# Nanobody substitutions against a Listeria immunity protein

The target was an Immunity protein 63 domain-containing protein from Listeria, possibly a single domain of it.

Target sequence: MKINNNAKEIILKKSEFLLHNNFKLIEITDATITFSNKKIAFIIGYERYDNVSNINVKFLEENEMFNLGWIAFVRRNQTPLPQSRLDNILELLDYAEKNYDKVTNLQFCQESREMVKDFLKE

Starting nanobody (VHH): QGQLVESGGGLVQPGGSLRLSCADAGDGFNTYLMAWYRQAPGKERELVARISSTGSTKYADFVKGRFTISRDNAKSTLYLQMNSLKPEDTAMYYCARFDSGSSFSGYWGQGTRVTVSA

This is the structural model for those sequences.
């Protein structure tokens, strides 16, 4: 089955907003697709796991990395993401496109991380 | 991959009670944060309650003390005791589990229906 190849094509098309924001596609591996500019990298994991969402936003100079799935979760009133791996990734890319200025802002991401900690706190 | 199976839903009159259960057939139940969500027709899923692996609980504001989330780690089972049910509690109820790692890895059951009707 060539679902991973089809998924790659769909993900690349949905990621075109990154190219319009001066990101370049810098790597495609068996498990990830990476876009980067000089300051930020989007690392898209597209492995075949039903309940795993793995898009990371990395701030290169600060060497801090944030999980976009958790950001979207806490910022959308803890609204669940789709269970399908591909649908999950596509929804996160849509979120990043619509909220580009926020998800590429370090302080917004750091604040979101604190909201995740509050959700998980015992 | 583990499976989450909800049960205990049904038809009940306003003011009534139901106890929902969620069995987790997977490994490591005692390490997960567990939650109940609900989704009424035409609405987004919303958090009802969550319970950490050590028993710490939080509830949505609309619960107002009517529901109690609990877990039995020996039976790998999550519960929701629902009292003083109202028509607005009518929804599909979903069990969810969340791994404690840095990656988002929420997982959901298929749901159990609760209908509160006069």

The site combined helical residues, including W70, F73 and F119, with the loop around P80 and a tail ending at E122. Initially, the binder's CDR3 lay against the aromatic residues, CDR1 and CDR2 met the end of the chain, and the framework covered the loop. Numbering is sequential along each chain and follows no antibody scheme.

All structures and outcomes here are a model's predictions, plausible but untested by experiment. Each mutant was built on and compared with the best design so far, called the template.

## F98L and Y107N

Together, F98L and Y107N in CDR3 left predicted binding about the same, and the template stayed. The pose shifted, with leucine keeping target F73 but trading F119 for P80. Binder R50 and K58 moved against target F119, perhaps compensating. Position 107 remained peripheral.

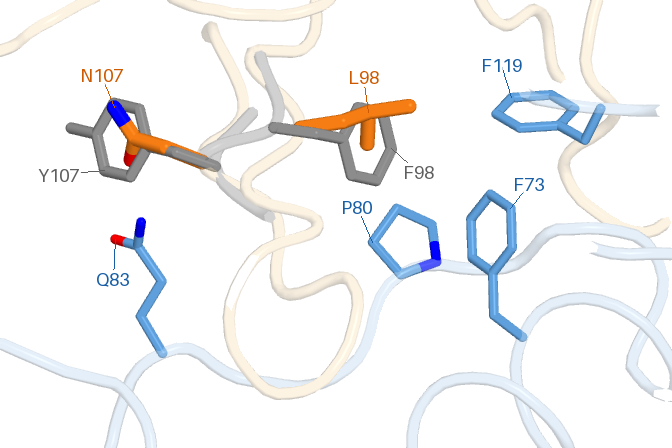
F98L and Y107N near target F73, P80, Q83 and F119, with the old binder overlaid on the new pose (old side chains gray, new orange, target blue). Here and below, any dashes link polar atoms that lie close in one sampled model; the text follows the consensus of the predictions, so the two can differ.

## L33I and S103M

The mutant with L33I in CDR1 and S103M in CDR3 scored below the template and was dropped. L33 had rested on target F119 and L120, while S103 only grazed target N67 and W70. The mutant could not be placed reliably, leaving the cause unclear.

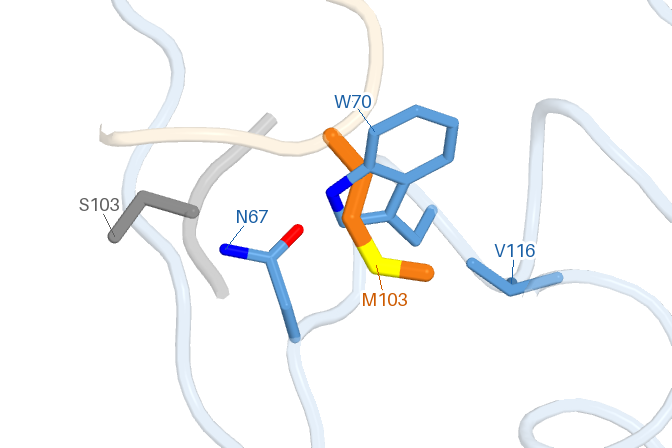
S103M overlaid on the earlier pose, near target N67, W70 and V116.

## K58R and G106A

K58R in CDR2 with G106A in CDR3 was predicted to strengthen binding, and both were kept. Where lysine had hardly reached target D118, arginine formed a salt bridge and a hydrogen bond to its backbone. Position 106, previously without a stable contact, gained a main-chain hydrogen bond with target N51.

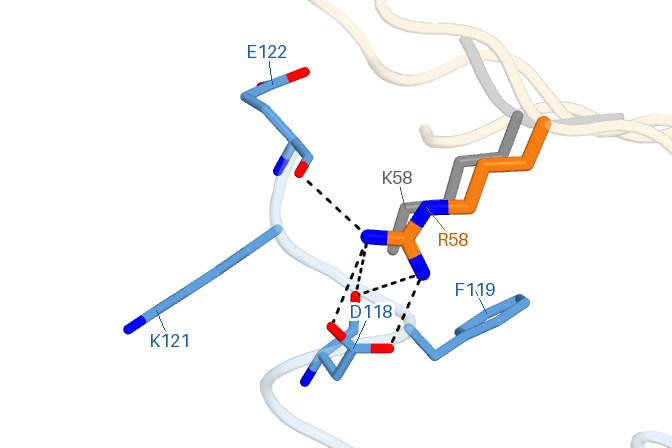
K58R with target D118, F119, K121 and E122.

## F98W and F104W

Predicted binding was far weaker with F98W and F104W in CDR3, so neither was retained. F98 had contacted target F73 and F119, and F104 had nestled among target G69, W70, F73 and L81. No dependable pose emerged; one or both larger rings may not have fitted.

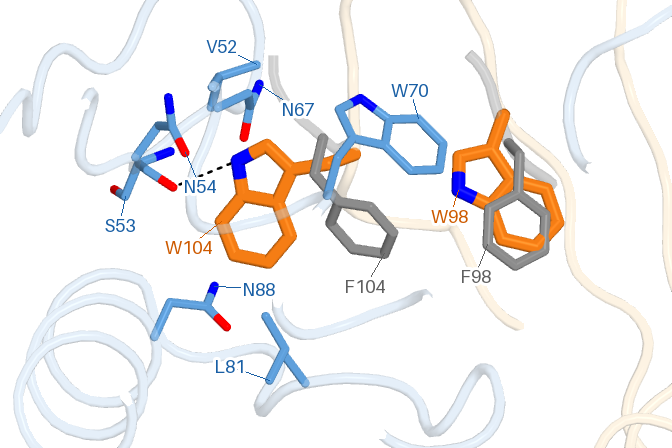
F98W and F104W with target residues including S53, N67, W70 and L81.

## S100R and S103E

With S100R and S103E in CDR3, the nanobody was predicted to bind more tightly and became the template. Neither serine had made much contact. R100 formed a salt bridge with target E122, lay against L120 and hydrogen-bonded to its backbone. E103 paired with target R48 and touched V52. Each new charge thus met its opposite, and CDR2 also gained contacts with target E122.

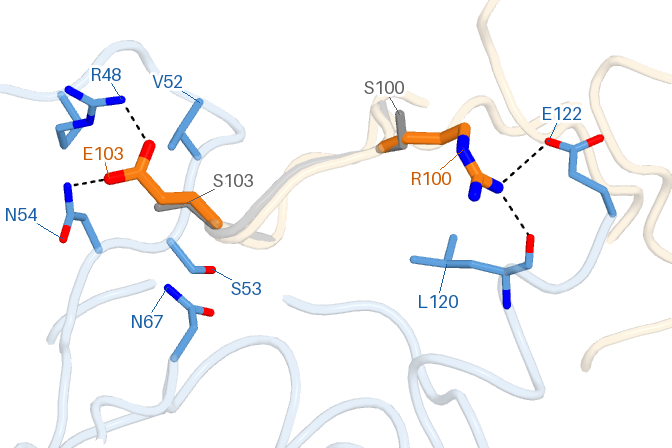
S100R and S103E with target residues including R48, V52, L120 and E122.

## F104Q

F104Q scored far below the template and was discarded. The mutant had no trustworthy pose. Flexible, polar glutamine probably could not replace an aromatic ring against target W70, F73 and L81.

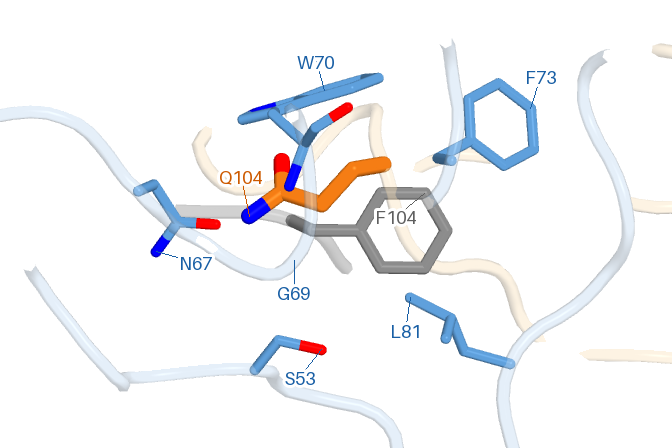
F104Q overlaid on the earlier pose, near target G69, W70, F73 and L81.

## T54S and G101S

T54S in CDR2 plus G101S in CDR3 was predicted to weaken binding and was not kept. S54 preserved threonine's hydrogen bonds to target E122, but position 101 lost its backbone bond to target W70, and neighbouring binder R100 released target L120. Glycine may have allowed a loop shape that serine disfavored, though neither substitution was tested alone.

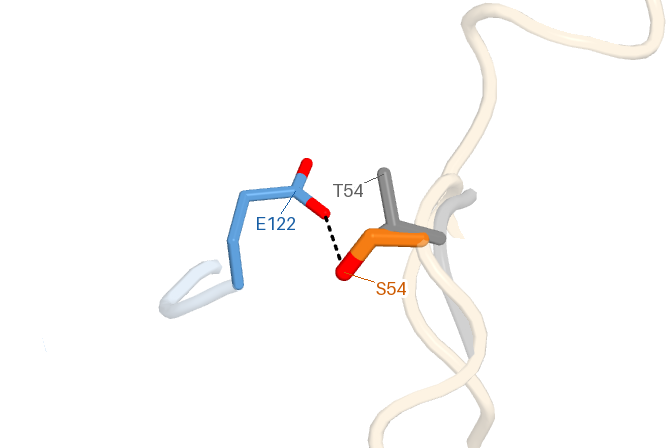
T54S beside target E122.

## R58K

Reverting CDR2 with R58K made little difference to predicted binding, and the template kept arginine. Lysine now made the same salt bridge and hydrogen bond with target D118, so either positive residue appeared adequate. This hinted that G106A had contributed to the earlier gain.

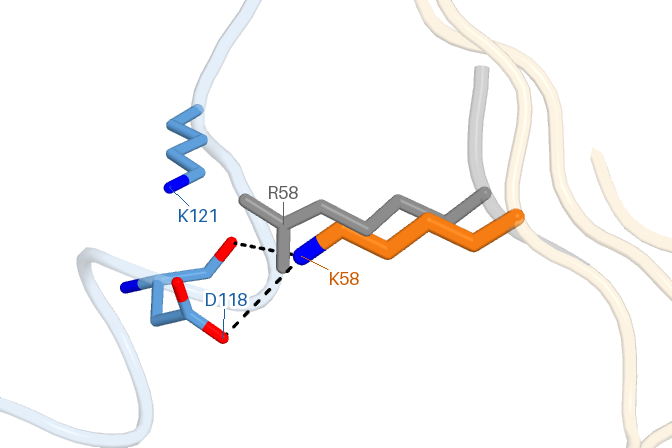
R58K beside target D118 and K121.

## R58K and E103P

Combining R58K with E103P in CDR3 gave weaker predicted binding, leaving the template unchanged. K58 still paired with target D118. Proline leaned on target W70 but gave up glutamate's contacts with R48 and V52. Since R58K alone had been neutral, proline was the likelier cause.

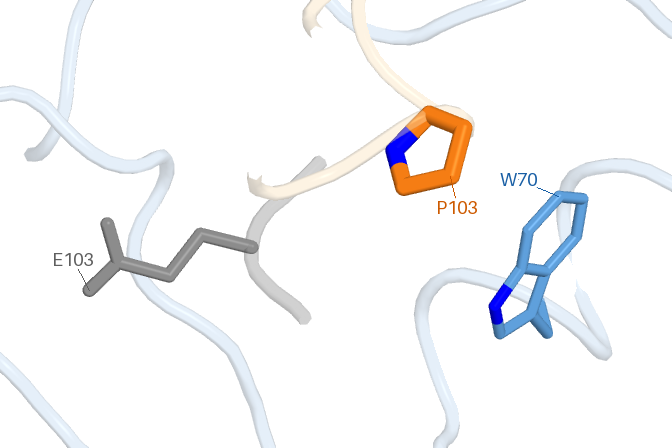
E103P near target W70, with the old binder overlaid on the new pose.

## R100Y and Y107V

The CDR3 pair R100Y and Y107V was predicted to weaken binding greatly and was rejected. The model found no convincing placement. Y107 had only brushed target N51 and Q83, so losing arginine's hold on target L120 and E122 seemed the more plausible explanation.

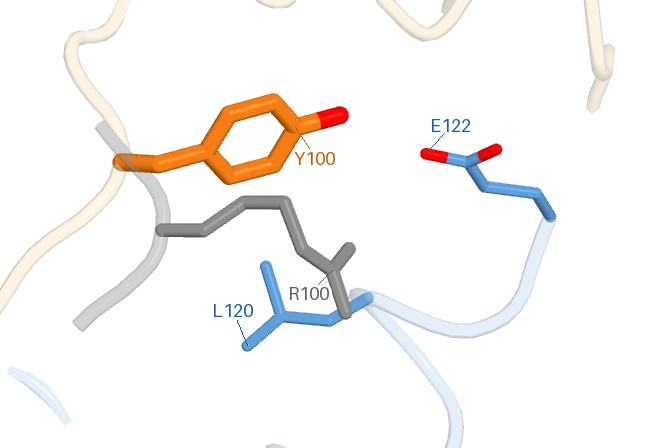
R100Y with target L120 and E122.

## S52G and S105K

S52G in CDR2 with S105K in CDR3 scored below the template and was set aside. Glycine lacked the hydroxyl of serine, and the hydrogen bond to target E122 disappeared, although nearby CDR2 residues gained contacts there. K105 settled against target V52, but binder E103 lost its salt bridge and F104 its main-chain bond to target S53.

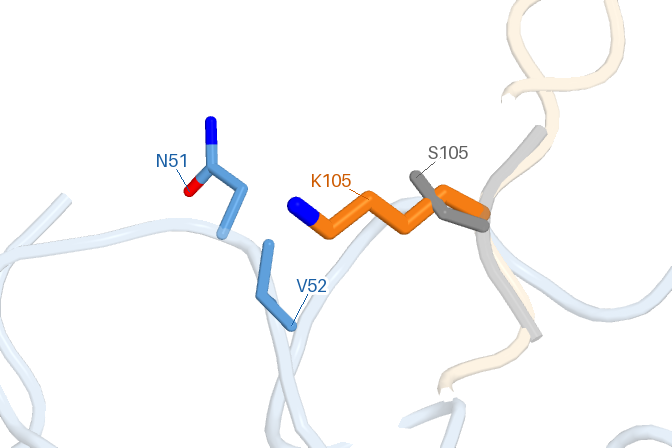
S105K beside target N51 and V52.

## E103P

With E103P alone, the nanobody was predicted to bind more weakly, and glutamate stayed. Proline exchanged contacts with target R48 and V52 for W70 and F73, while binder F104 lost its main-chain bond to target S53. The rigid residue may have bent the loop unfavorably despite adding hydrophobic contact.

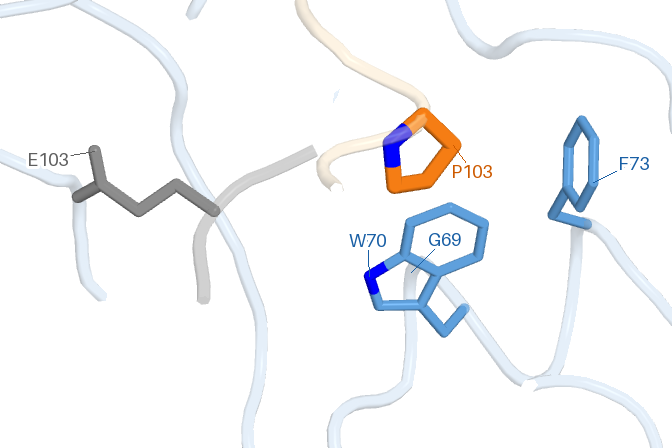
E103P near target G69, W70 and F73, with the old binder overlaid on the new pose.

## F104Y

F104Y was predicted to strengthen binding and entered the template. Tyrosine preserved the ring's contacts with target S53, G69, W70, F73 and L81 and added a hydrogen bond to the L81 backbone. Its hydroxyl apparently found a polar partner at the edge of this hydrophobic patch.

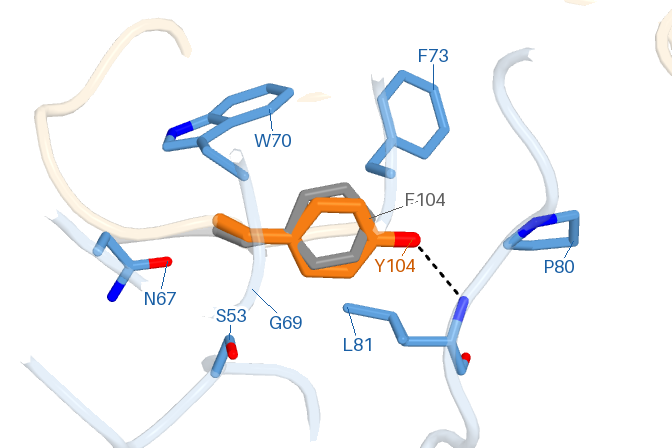
F104Y among target S53, N67, G69, W70, F73, P80 and L81.

## S102P and S105K

Predicted binding was stronger with S102P and S105K in CDR3, and both were carried forward. Proline, like serine, only skimmed target N67 and W70. K105 made closer contact with target V52, while binder A106 lost its bond to target N51. These contacts did not clearly explain the gain; proline may have steadied the loop.

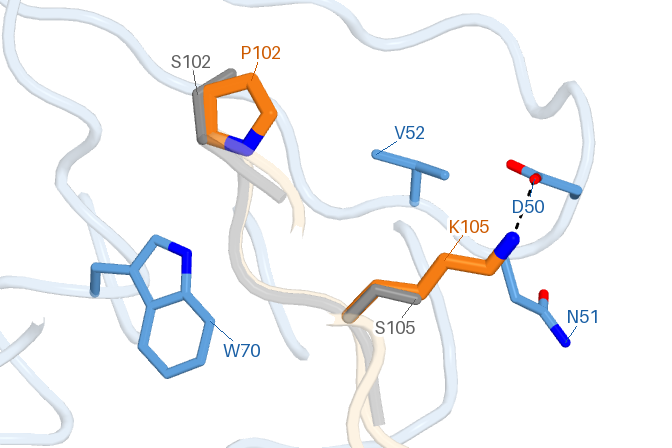
S102P and S105K with target D50, N51, V52 and W70.

## R100Y

On its own, R100Y scored far below the template and was dropped. Tyrosine still lay against target L120 but lost both the bond to its backbone and the salt bridge with E122. Bulk alone appeared unable to replace arginine's charge and hydrogen bonding.

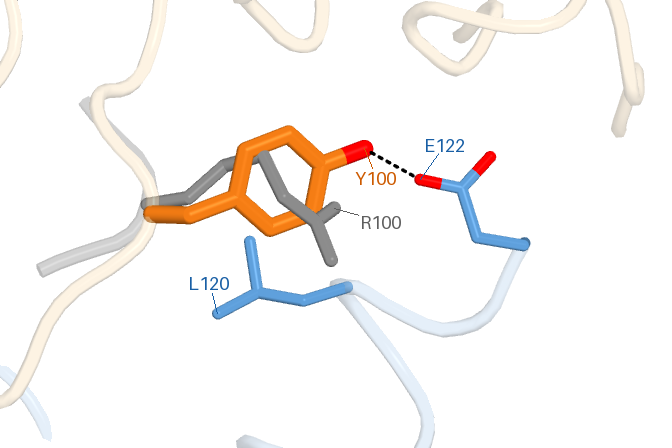
R100Y beside target L120 and E122.

## F98L

The single substitution F98L was predicted to weaken binding sharply, so phenylalanine remained. Leucine still touched target F73 and F119, but binder L33 lost target L120, and binder S56 and R58 lost interactions with target E122 and D118. Leucine had been tolerated alongside Y107N in the starting design, where the pose shifted, so its cost seemed to depend on the surrounding sequence.

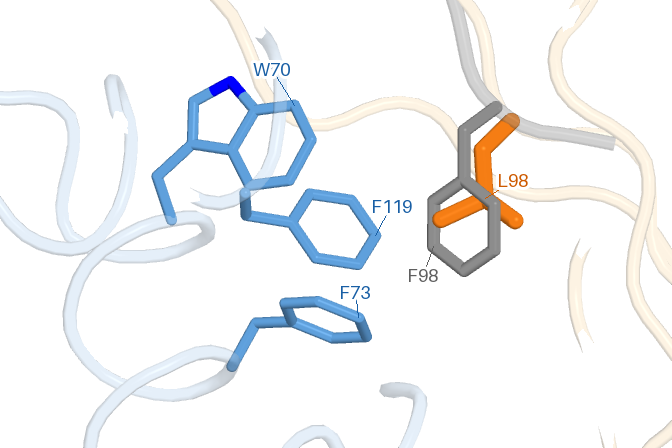
F98L with target W70, F73 and F119.

## E103S and Y104F

Restoring two starting residues through E103S and Y104F made predicted binding far weaker, and the template stood. E103, by now without its salt bridge, had touched target V52 and bonded through its backbone to W70; serine bonded to target E47 instead. F104 kept the ring contacts but lost the bond to target L81, and CDR2 loosened around target E122. The two substitutions' effects could not be separated.

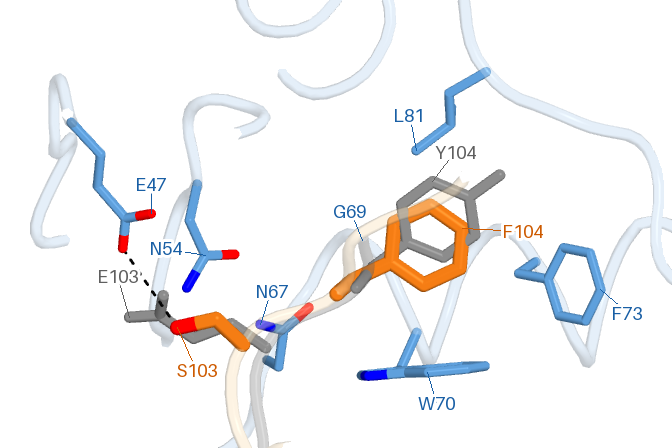
E103S and Y104F with target residues including E47, W70, F73 and L81.

## Final design

The best design carried K58R, S100R, S102P, S103E, F104Y, S105K and G106A. It scored far above the starting nanobody, and its interface was modelled with confidence.

Final sequence: QGQLVESGGGLVQPGGSLRLSCADAGDGFNTYLMAWYRQAPGKERELVARISSTGSTRYADFVKGRFTISRDNAKSTLYLQMNSLKPEDTAMYYCARFDRGPEYKAYWGQGTRVTVSA

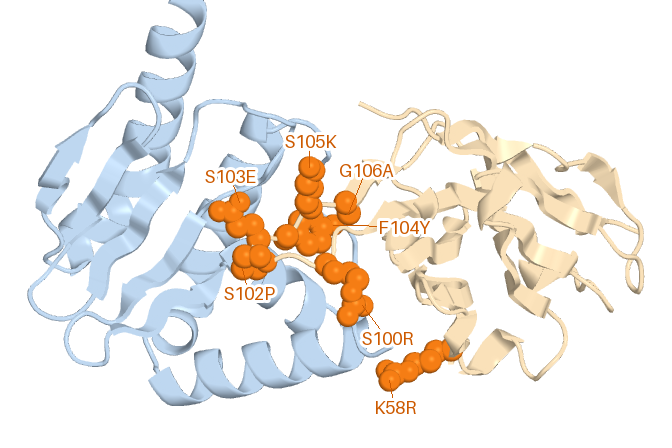
The final complex, with the target pale blue, the binder pale orange and side chains that differ from the start as orange spheres.

## What the predictions favored

The predictions favored aromatic side chains against the target's hydrophobic patch: phenylalanine at binder position 98 for target F73 and F119, and tyrosine at 104 to cover target W70 and F73 while bonding to the L81 backbone. Binder L33 covered target F119 and L120, and framework Y37 and W108, never varied, held the target's P80 loop.

The target's acidic end favored arginine at binder position 100, either arginine or lysine at 58, and small hydrogen-bonding CDR2 residues around target E122. Glutamate at binder position 103, proline at 102, lysine at 105 and alanine at 106 were each gained only as part of a pair.

The clearest substitutions to avoid were glutamine at 104, tyrosine at 100, proline at 103 and, in the final background, leucine at 98. Tryptophans at 98 and 104 together were also strongly disfavored.